# Mutating a minibinder against a PIN-family toxin

The target is the PIN-family toxin component of a toxin-antitoxin system from Sphingomonadales.

Target sequence: MNAPLRLVLDTNVVLSALLWEGRPAELLDLGATDRVRLFTSERLVAELEQSLAKPRLASRLKAVGLTPQQHGANYASLASIVATAPLPEPVSRDSDDDHVLACALAASADAVITGDEDLLVLGAFRGIAMLRVAECLAVIAALTEPRE

Starting binder: DEELRAAENAKYFVERVFEYQSKKFREKNPDPGEEEIREFRRPYVEQGKILEENYERIKARLAQ

All structures and changes in binding described here are computed predictions, and none has been checked by measurement.

1. What does Gln21Trp do in the binder's first helix? It is predicted to be very harmful compared with the template, the best design so far, which here is the starting binder. Gln21 rests against the target's Ser77 and hydrogen-bonds to its backbone. With tryptophan, the binder cannot be placed reliably, perhaps because the rigid double ring is too bulky for this spot.

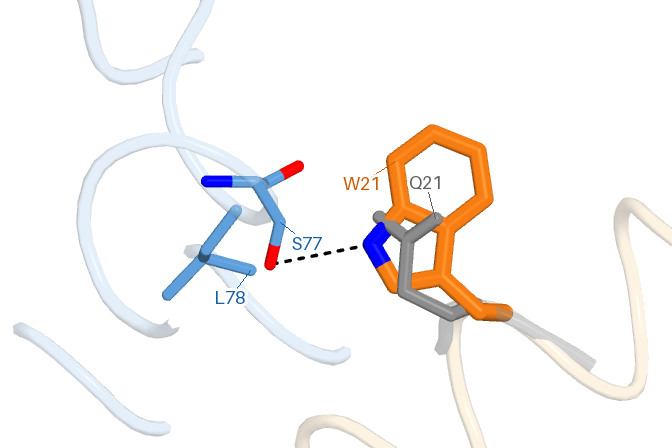
Gln21Trp beside target Ser77 and Leu78, with the old side chain in gray, the new one in orange and target residues in blue. Only one of the repeated predictions is pictured each time, with dashes for its possible hydrogen bonds; the text counts only contacts that most of the models share.

2. How does Gln47Tyr fare in the second helix? The modelled interaction gets much weaker, and the template stays. Gln47 lies against the target's Leu66 and Gln70 and hydrogen-bonds to its Asn74. The tyrosine variant has no dependable binding position, suggesting that a ring cannot stand in for the slim, flexible amide.

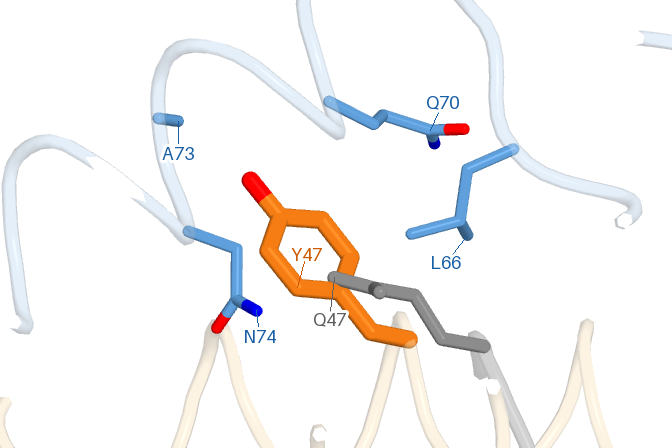
Gln47Tyr with target Leu66, Gln70, Ala73 and Asn74.

3. What follows from Ala7Phe in the first helix? This mutation is predicted to be very helpful and enters the template. Ala7 only grazes the target's Ala63, while phenylalanine brushes both Ala63 and Val64. Elsewhere, binder Phe13 gains contact with target Asn74 and binder Ile50 with target Leu66, though binder residues 47, 51 and 54 lose some contacts. More nonpolar surface near Val64 may help, but such light contact does not fully explain the gain.

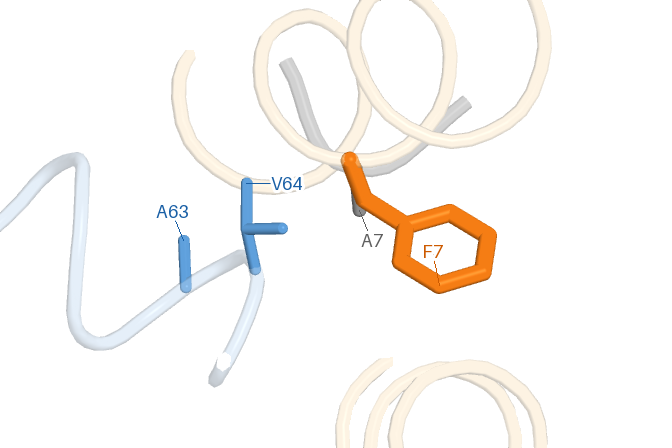
Ala7Phe with target Ala63 and Val64.

4. What happens when Tyr20Phe removes a hydroxyl from the first helix? The change is predicted to be harmless but brings no gain, so the template keeps tyrosine. Either ring sits against the target's Ala32 and Leu78, which suggests that the hydroxyl adds little.

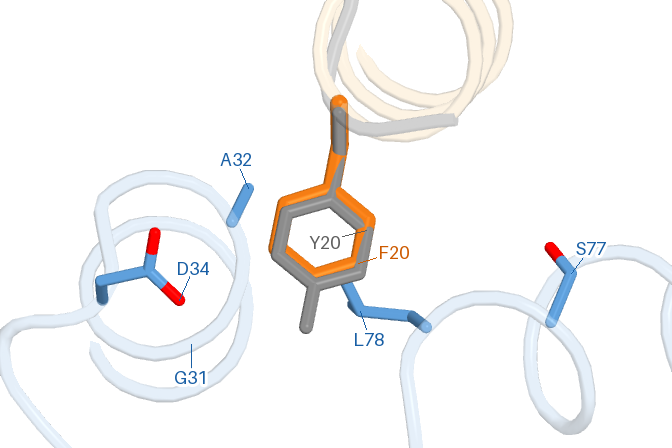
Tyr20Phe with target Gly31, Ala32, Asp34, Ser77 and Leu78.

5. How does the binder respond to Gln21Arg? The modelled interaction gets stronger, and Arg21 joins Phe7 in the template. Arginine still lies against the target's Ser77 but lacks glutamine's hydrogen bond to that residue's backbone, and binder Asn9 loses touch with target Glu21. These contacts do not account for the improvement.

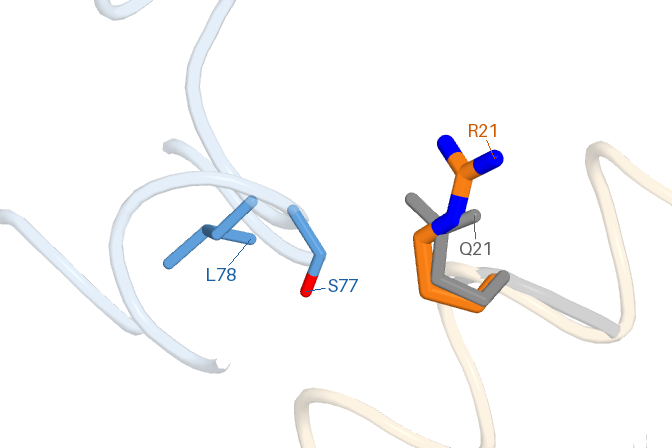
Gln21Arg with target Ser77 and Leu78.

6. What does the same exchange do in the second helix, as Gln47Arg? It is predicted to be very harmful and is discarded. In this template, Gln47 touches the target's Leu66 and hydrogen-bonds to its Asn74. Arginine leaves the binder's placement uncertain. It can donate hydrogen bonds, but its length and charge may be a poor match for this uncharged site.

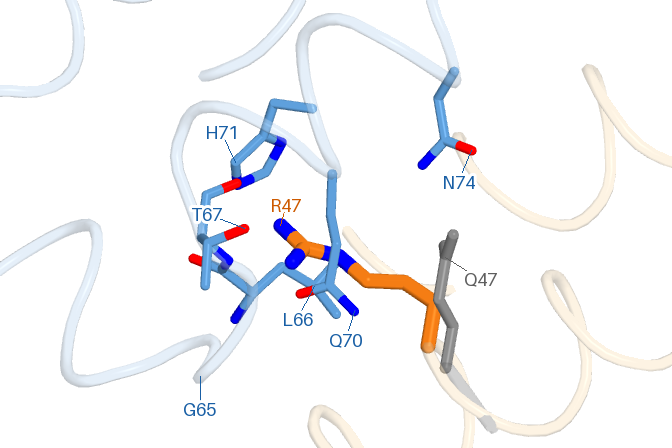
Gln47Arg, with the variant laid onto the earlier design's pose, among target Gly65, Leu66, Thr67, Gln70, His71 and Asn74.

7. What is the effect of Glu3Met, near the start of the first helix? The modelled interaction gets weaker, so Glu3 stays. Glutamate touches the target's Ala63, and methionine touches both Ala63 and Arg60. Binder Gln47 and Leu51 also regain contact with target Gln70 and Leu66, respectively. Added contacts do not explain a decline, but losing a negative charge near Arg60 might.

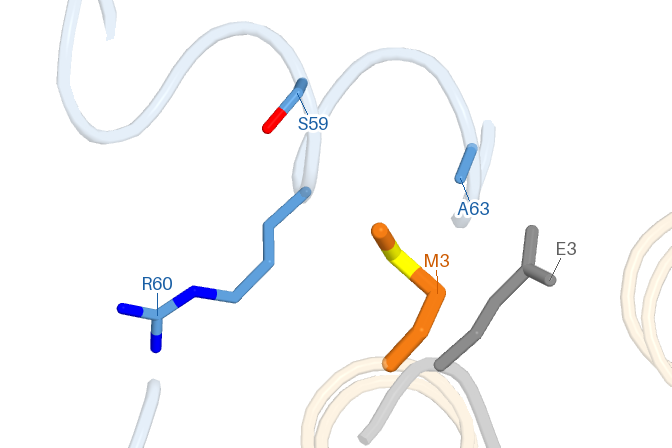
Glu3Met with target Ser59, Arg60 and Ala63.

8. How does Leu51Glu play out in the second helix? The mutation is predicted to be very harmful, and the template is unchanged. Leu51 has only glancing contact with the target's Val64, yet with glutamate no trustworthy arrangement of the complex emerges. A carboxylate beside this hydrophobic patch would probably give up water without finding a partner.

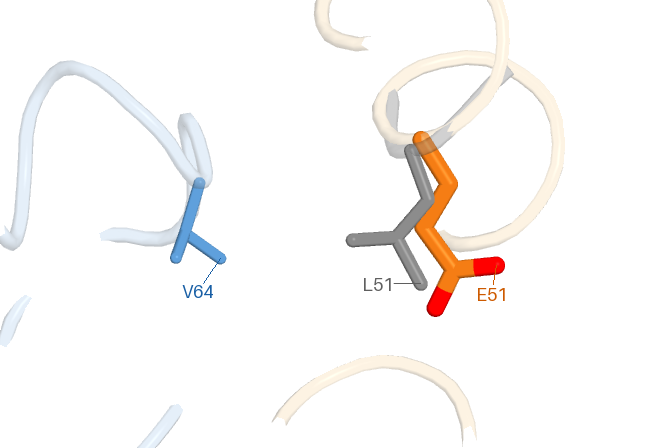
Leu51Glu, with the variant laid onto the earlier design's pose, beside target Val64.

9. What comes of trading a ring for a branched chain with Phe7Ile? This is predicted to be helpful, and the template now carries Ile7 and Arg21. Where phenylalanine only skims the target's Ala63 and Val64, isoleucine nestles against both. Binder Leu51 settles against target Val64 and Leu66, and binder Gln47 against target Gln70, while binder Ala10 and Asn54 lose packing with Val64. The compact side chain appears to fit this patch more closely.

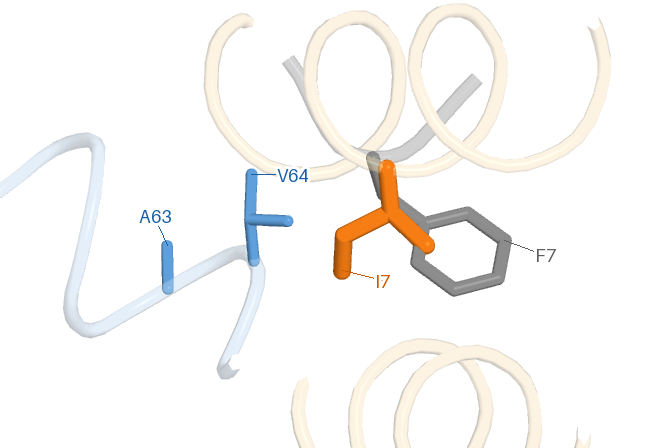
Phe7Ile with target Ala63 and Val64.

10. What does Tyr20Met change? The modelled interaction gets weaker, and tyrosine is retained. Methionine keeps contact with the target's Leu78 but not its Ala32. Some contacts form elsewhere, but the salt bridge from binder Lys23 to target Asp34 disappears, and binder Ala6 and Ile7 lose contact with target Arg60 and Val64, respectively. A broad ring may seat the helix better than a flexible chain does.

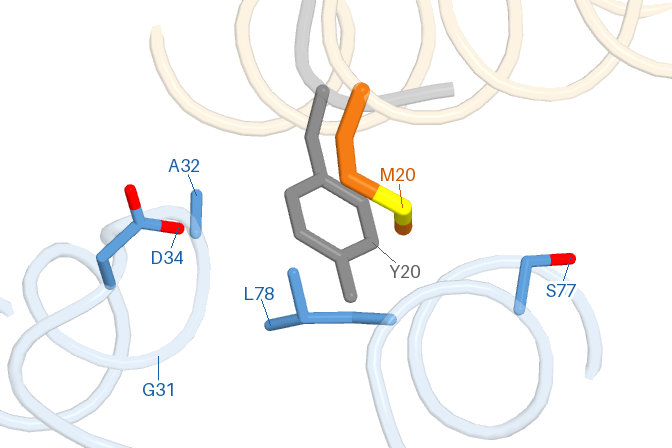
Tyr20Met with target Gly31, Ala32, Asp34, Ser77 and Leu78.

11. Where does Asn54His, in the second helix, leave the design? It is predicted to be harmless, with no advantage over the template, which keeps Asn54. Asparagine hydrogen-bonds to the backbone of the target's Ala63 and Val64. Histidine bonds to the backbone of Lys62 and Ala63 instead and leans against Val64 and Gly65. Either polar side chain seems able to engage this stretch of target backbone.

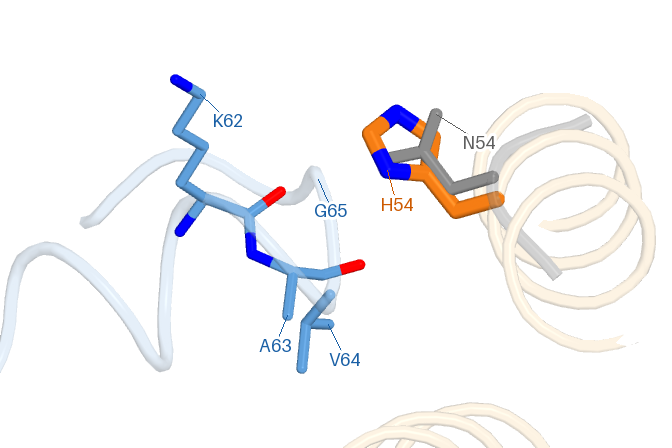
Asn54His with target Lys62, Ala63, Val64 and Gly65.

12. What does Val17Ser do in the middle of the first helix? The modelled interaction becomes far weaker, so the mutation is dropped. Val17 fits against the target's Asn74 and Leu78. Serine gives up that packing and hydrogen-bonds to the backbone of Asn74, while binder Asn9 and Tyr20 form new hydrogen bonds to the target's Leu19 backbone and Asp34, respectively. These bonds apparently cannot make up for the lost hydrophobic contact.

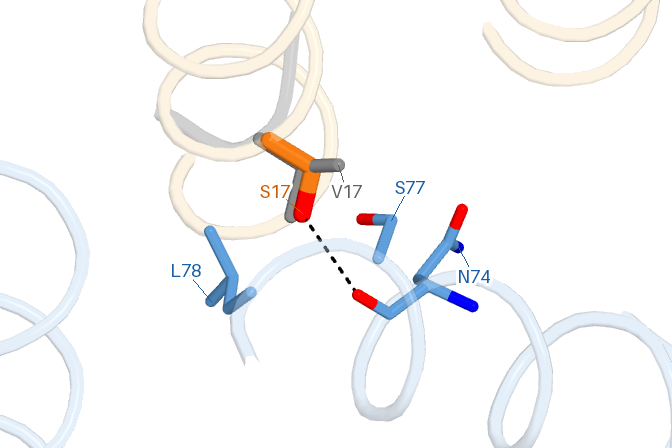
Val17Ser with target Asn74, Ser77 and Leu78.

13. How does Arg21Lys, which keeps the positive charge, compare with the template? The modelled interaction is about the same, and arginine remains. In the current template, Arg21 both touches the target's Ser77 and hydrogen-bonds to its backbone. Lysine keeps only the packing, so that hydrogen bond seems dispensable.

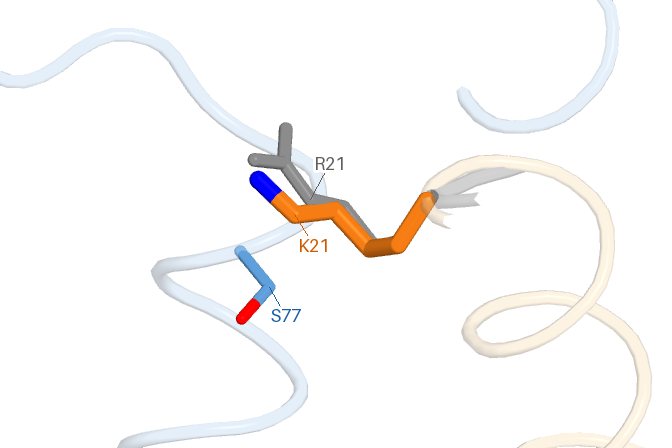
Arg21Lys with target Ser77.

14. What happens with a positive charge one position earlier, in Tyr20Arg? It is predicted to be very harmful and is not kept. The binder shifts on the target, and tyrosine's contacts with target Ala32 and Leu78 give way to a salt bridge with Asp110 and a hydrogen bond to the backbone of Gly127. Binder Ala6, Ile7 and Tyr12 lose packing as well. The charged group probably suits the ring's nonpolar site poorly, and the new polar contacts do not appear to compensate.

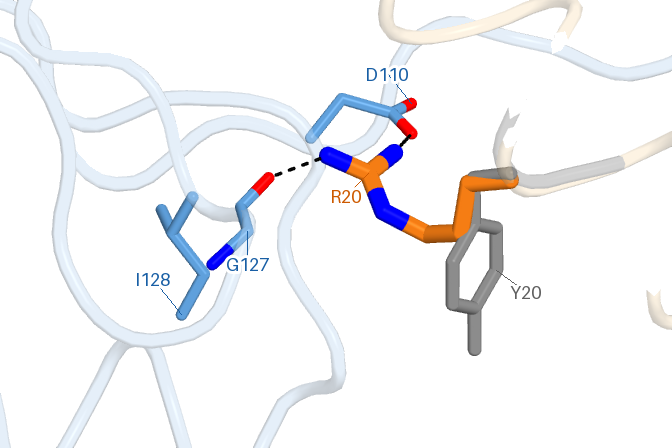
Tyr20Arg, with the old binder laid onto the new pose, near target Asp110, Gly127 and Ile128.

15. What does restoring the original residue with Arg21Gln do? The reversal is predicted to be harmless, though no better, so the template keeps Arg21. Both side chains lie against the target's Ser77 and hydrogen-bond to its backbone. Arginine's advantage in trial 5 arose alongside Phe7 and is not evident alongside Ile7, so it may depend on the rest of the binder.

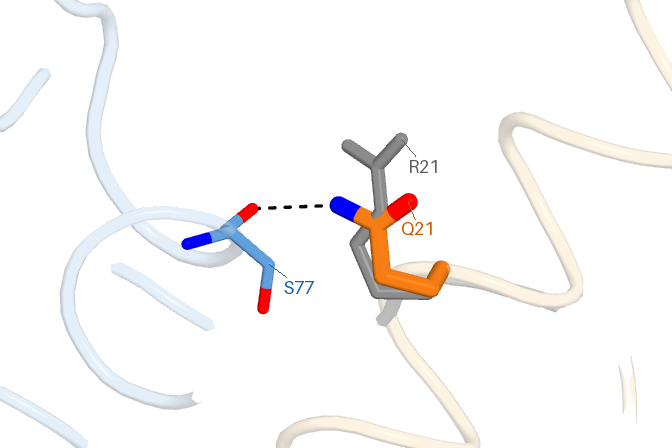
Arg21Gln with target Ser77.

16. How does Gln47Leu, a nonpolar replacement of similar size, fare? The modelled interaction weakens sharply, and Gln47 stays. Leucine preserves the contacts with the target's Leu66 and Gln70 but cannot hydrogen-bond to its Asn74. Binder Ala6 also loses contact with target Arg60, and binder Asn54 its bond to the target's Ala63 backbone. Taken with the tyrosine and arginine trials, this suggests that both glutamine's shape and its amide matter.

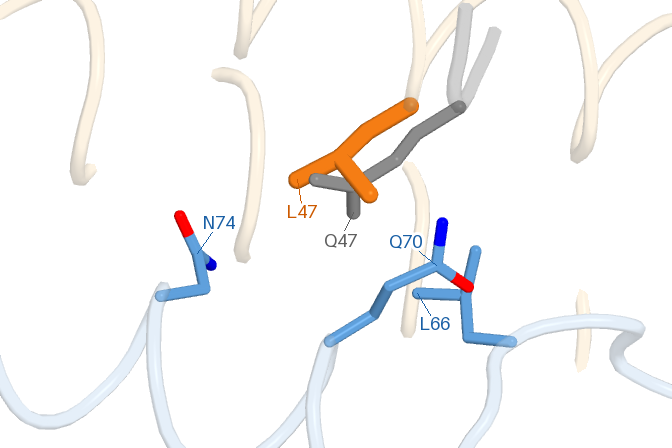
Gln47Leu with target Leu66, Gln70 and Asn74.

17. What results from Ile58Thr, toward the end of the second helix? The modelled interaction is essentially unchanged, and the template stands. Ile58 touches the target's Ala63, whereas threonine makes no lasting contact with the target. Binder Ile7 also loses contact with target Val64. Position 58 appears to be peripheral.

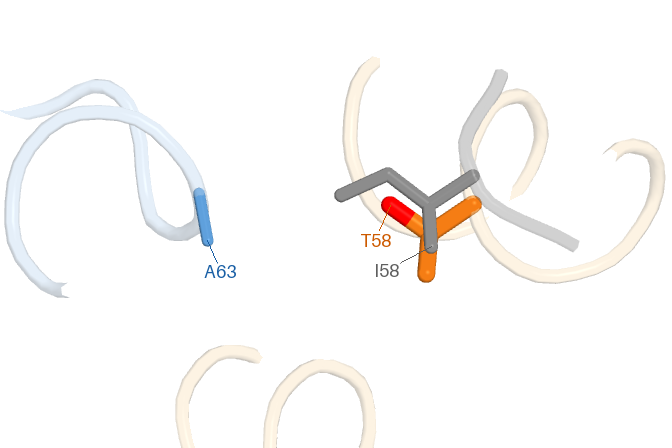
Ile58Thr with target Ala63.

18. What does shrinking a first-helix side chain with Phe13Val do? It is predicted to be harmless, without improving on the template, so Phe13 is kept. The ring touches the target's Leu18, Leu28, Asn74 and Leu78, while valine reaches only Leu18. Binder Asn9 gains a hydrogen bond to the target's Leu19 backbone and contact with its Trp20. These may offset the loss, but the contacts do not clearly explain why so much packing can be spared.

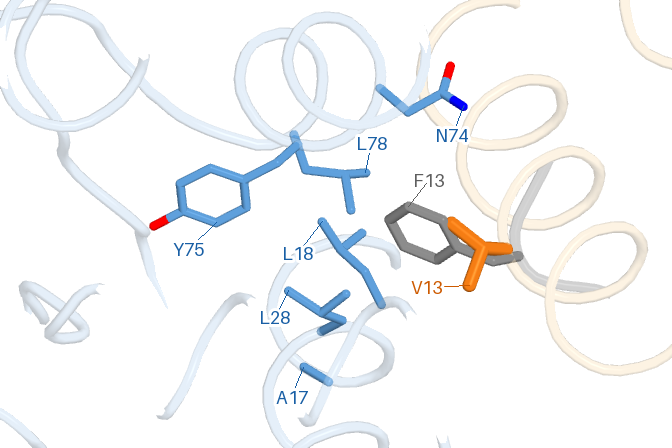
Phe13Val with target Ala17, Leu18, Leu28, Asn74, Tyr75 and Leu78.

19. How does Tyr20Leu turn out? This mutation is predicted to be harmful and is left out. Like methionine, leucine touches the target's Leu78 but misses its Ala32. Despite some new contacts elsewhere, binder Ala6 and Ile7 again lose packing, and binder Tyr12 loses its hydrogen bond to target Asp29. Of the replacements tried here, only phenylalanine matches tyrosine, which points to the aromatic ring rather than hydrophobicity alone.

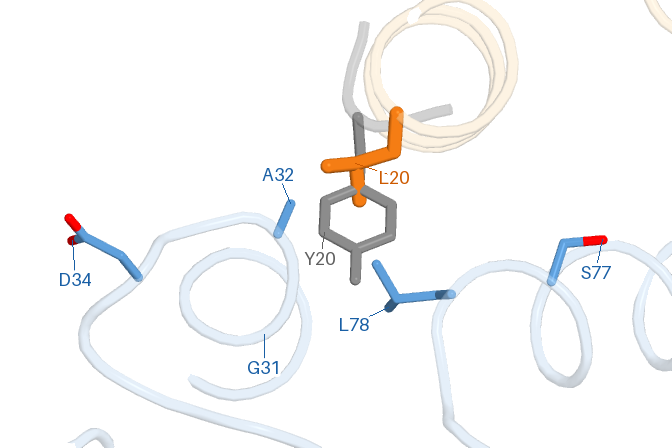
Tyr20Leu with target Gly31, Ala32, Asp34, Ser77 and Leu78.

The best design overall is Ala7Ile/Gln21Arg, the template since trial 9. Its modelled interaction is much stronger than the starting binder's, and its interface is predicted with confidence.

Final binder: DEELRAIENAKYFVERVFEYRSKKFREKNPDPGEEEIREFRRPYVEQGKILEENYERIKARLAQ

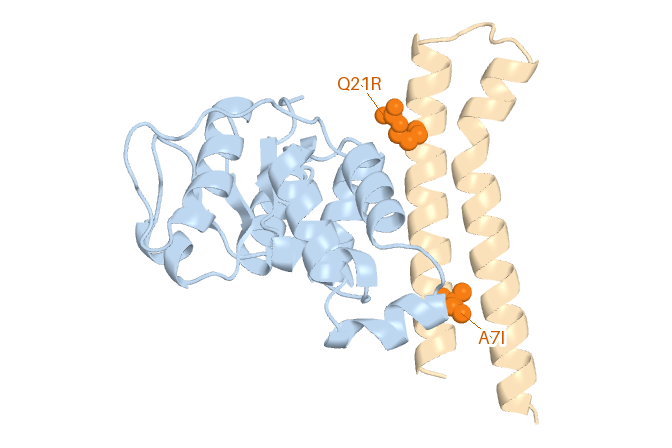
The whole final complex, with the target in pale blue, the binder in pale orange and the side chains that differ from the start as orange spheres.

What does this target want from a binder? The predictions favor nonpolar packing in two areas. At the target's Ala63, Val64 and Leu66, they favor isoleucine at binder position 7 and leucine at 51. Around the target's Leu78, they favor valine at binder position 17 and an aromatic ring at 20 that also reaches target Ala32. The key polar residue is binder Gln47, whose amide bonds to target Asn74, and every replacement tried there is predicted to be very harmful.

Other binder positions look more forgiving: 21 accepts arginine, lysine or glutamine, 54 asparagine or histidine, 13 phenylalanine or valine, and 58 isoleucine or threonine. The final model also pairs binder Glu2 with target Arg60, binder Tyr12 with target Asp29, and binder Lys23 and Lys24 with target Asp34, though no trial mutates these residues.

The predictions argue against tryptophan at binder position 21, methionine in place of Glu3, and a nonaromatic side chain at 20. They particularly disfavor trading nonpolar packing at 17, 20 or 51 for a polar or charged group, even where a new hydrogen bond or salt bridge forms.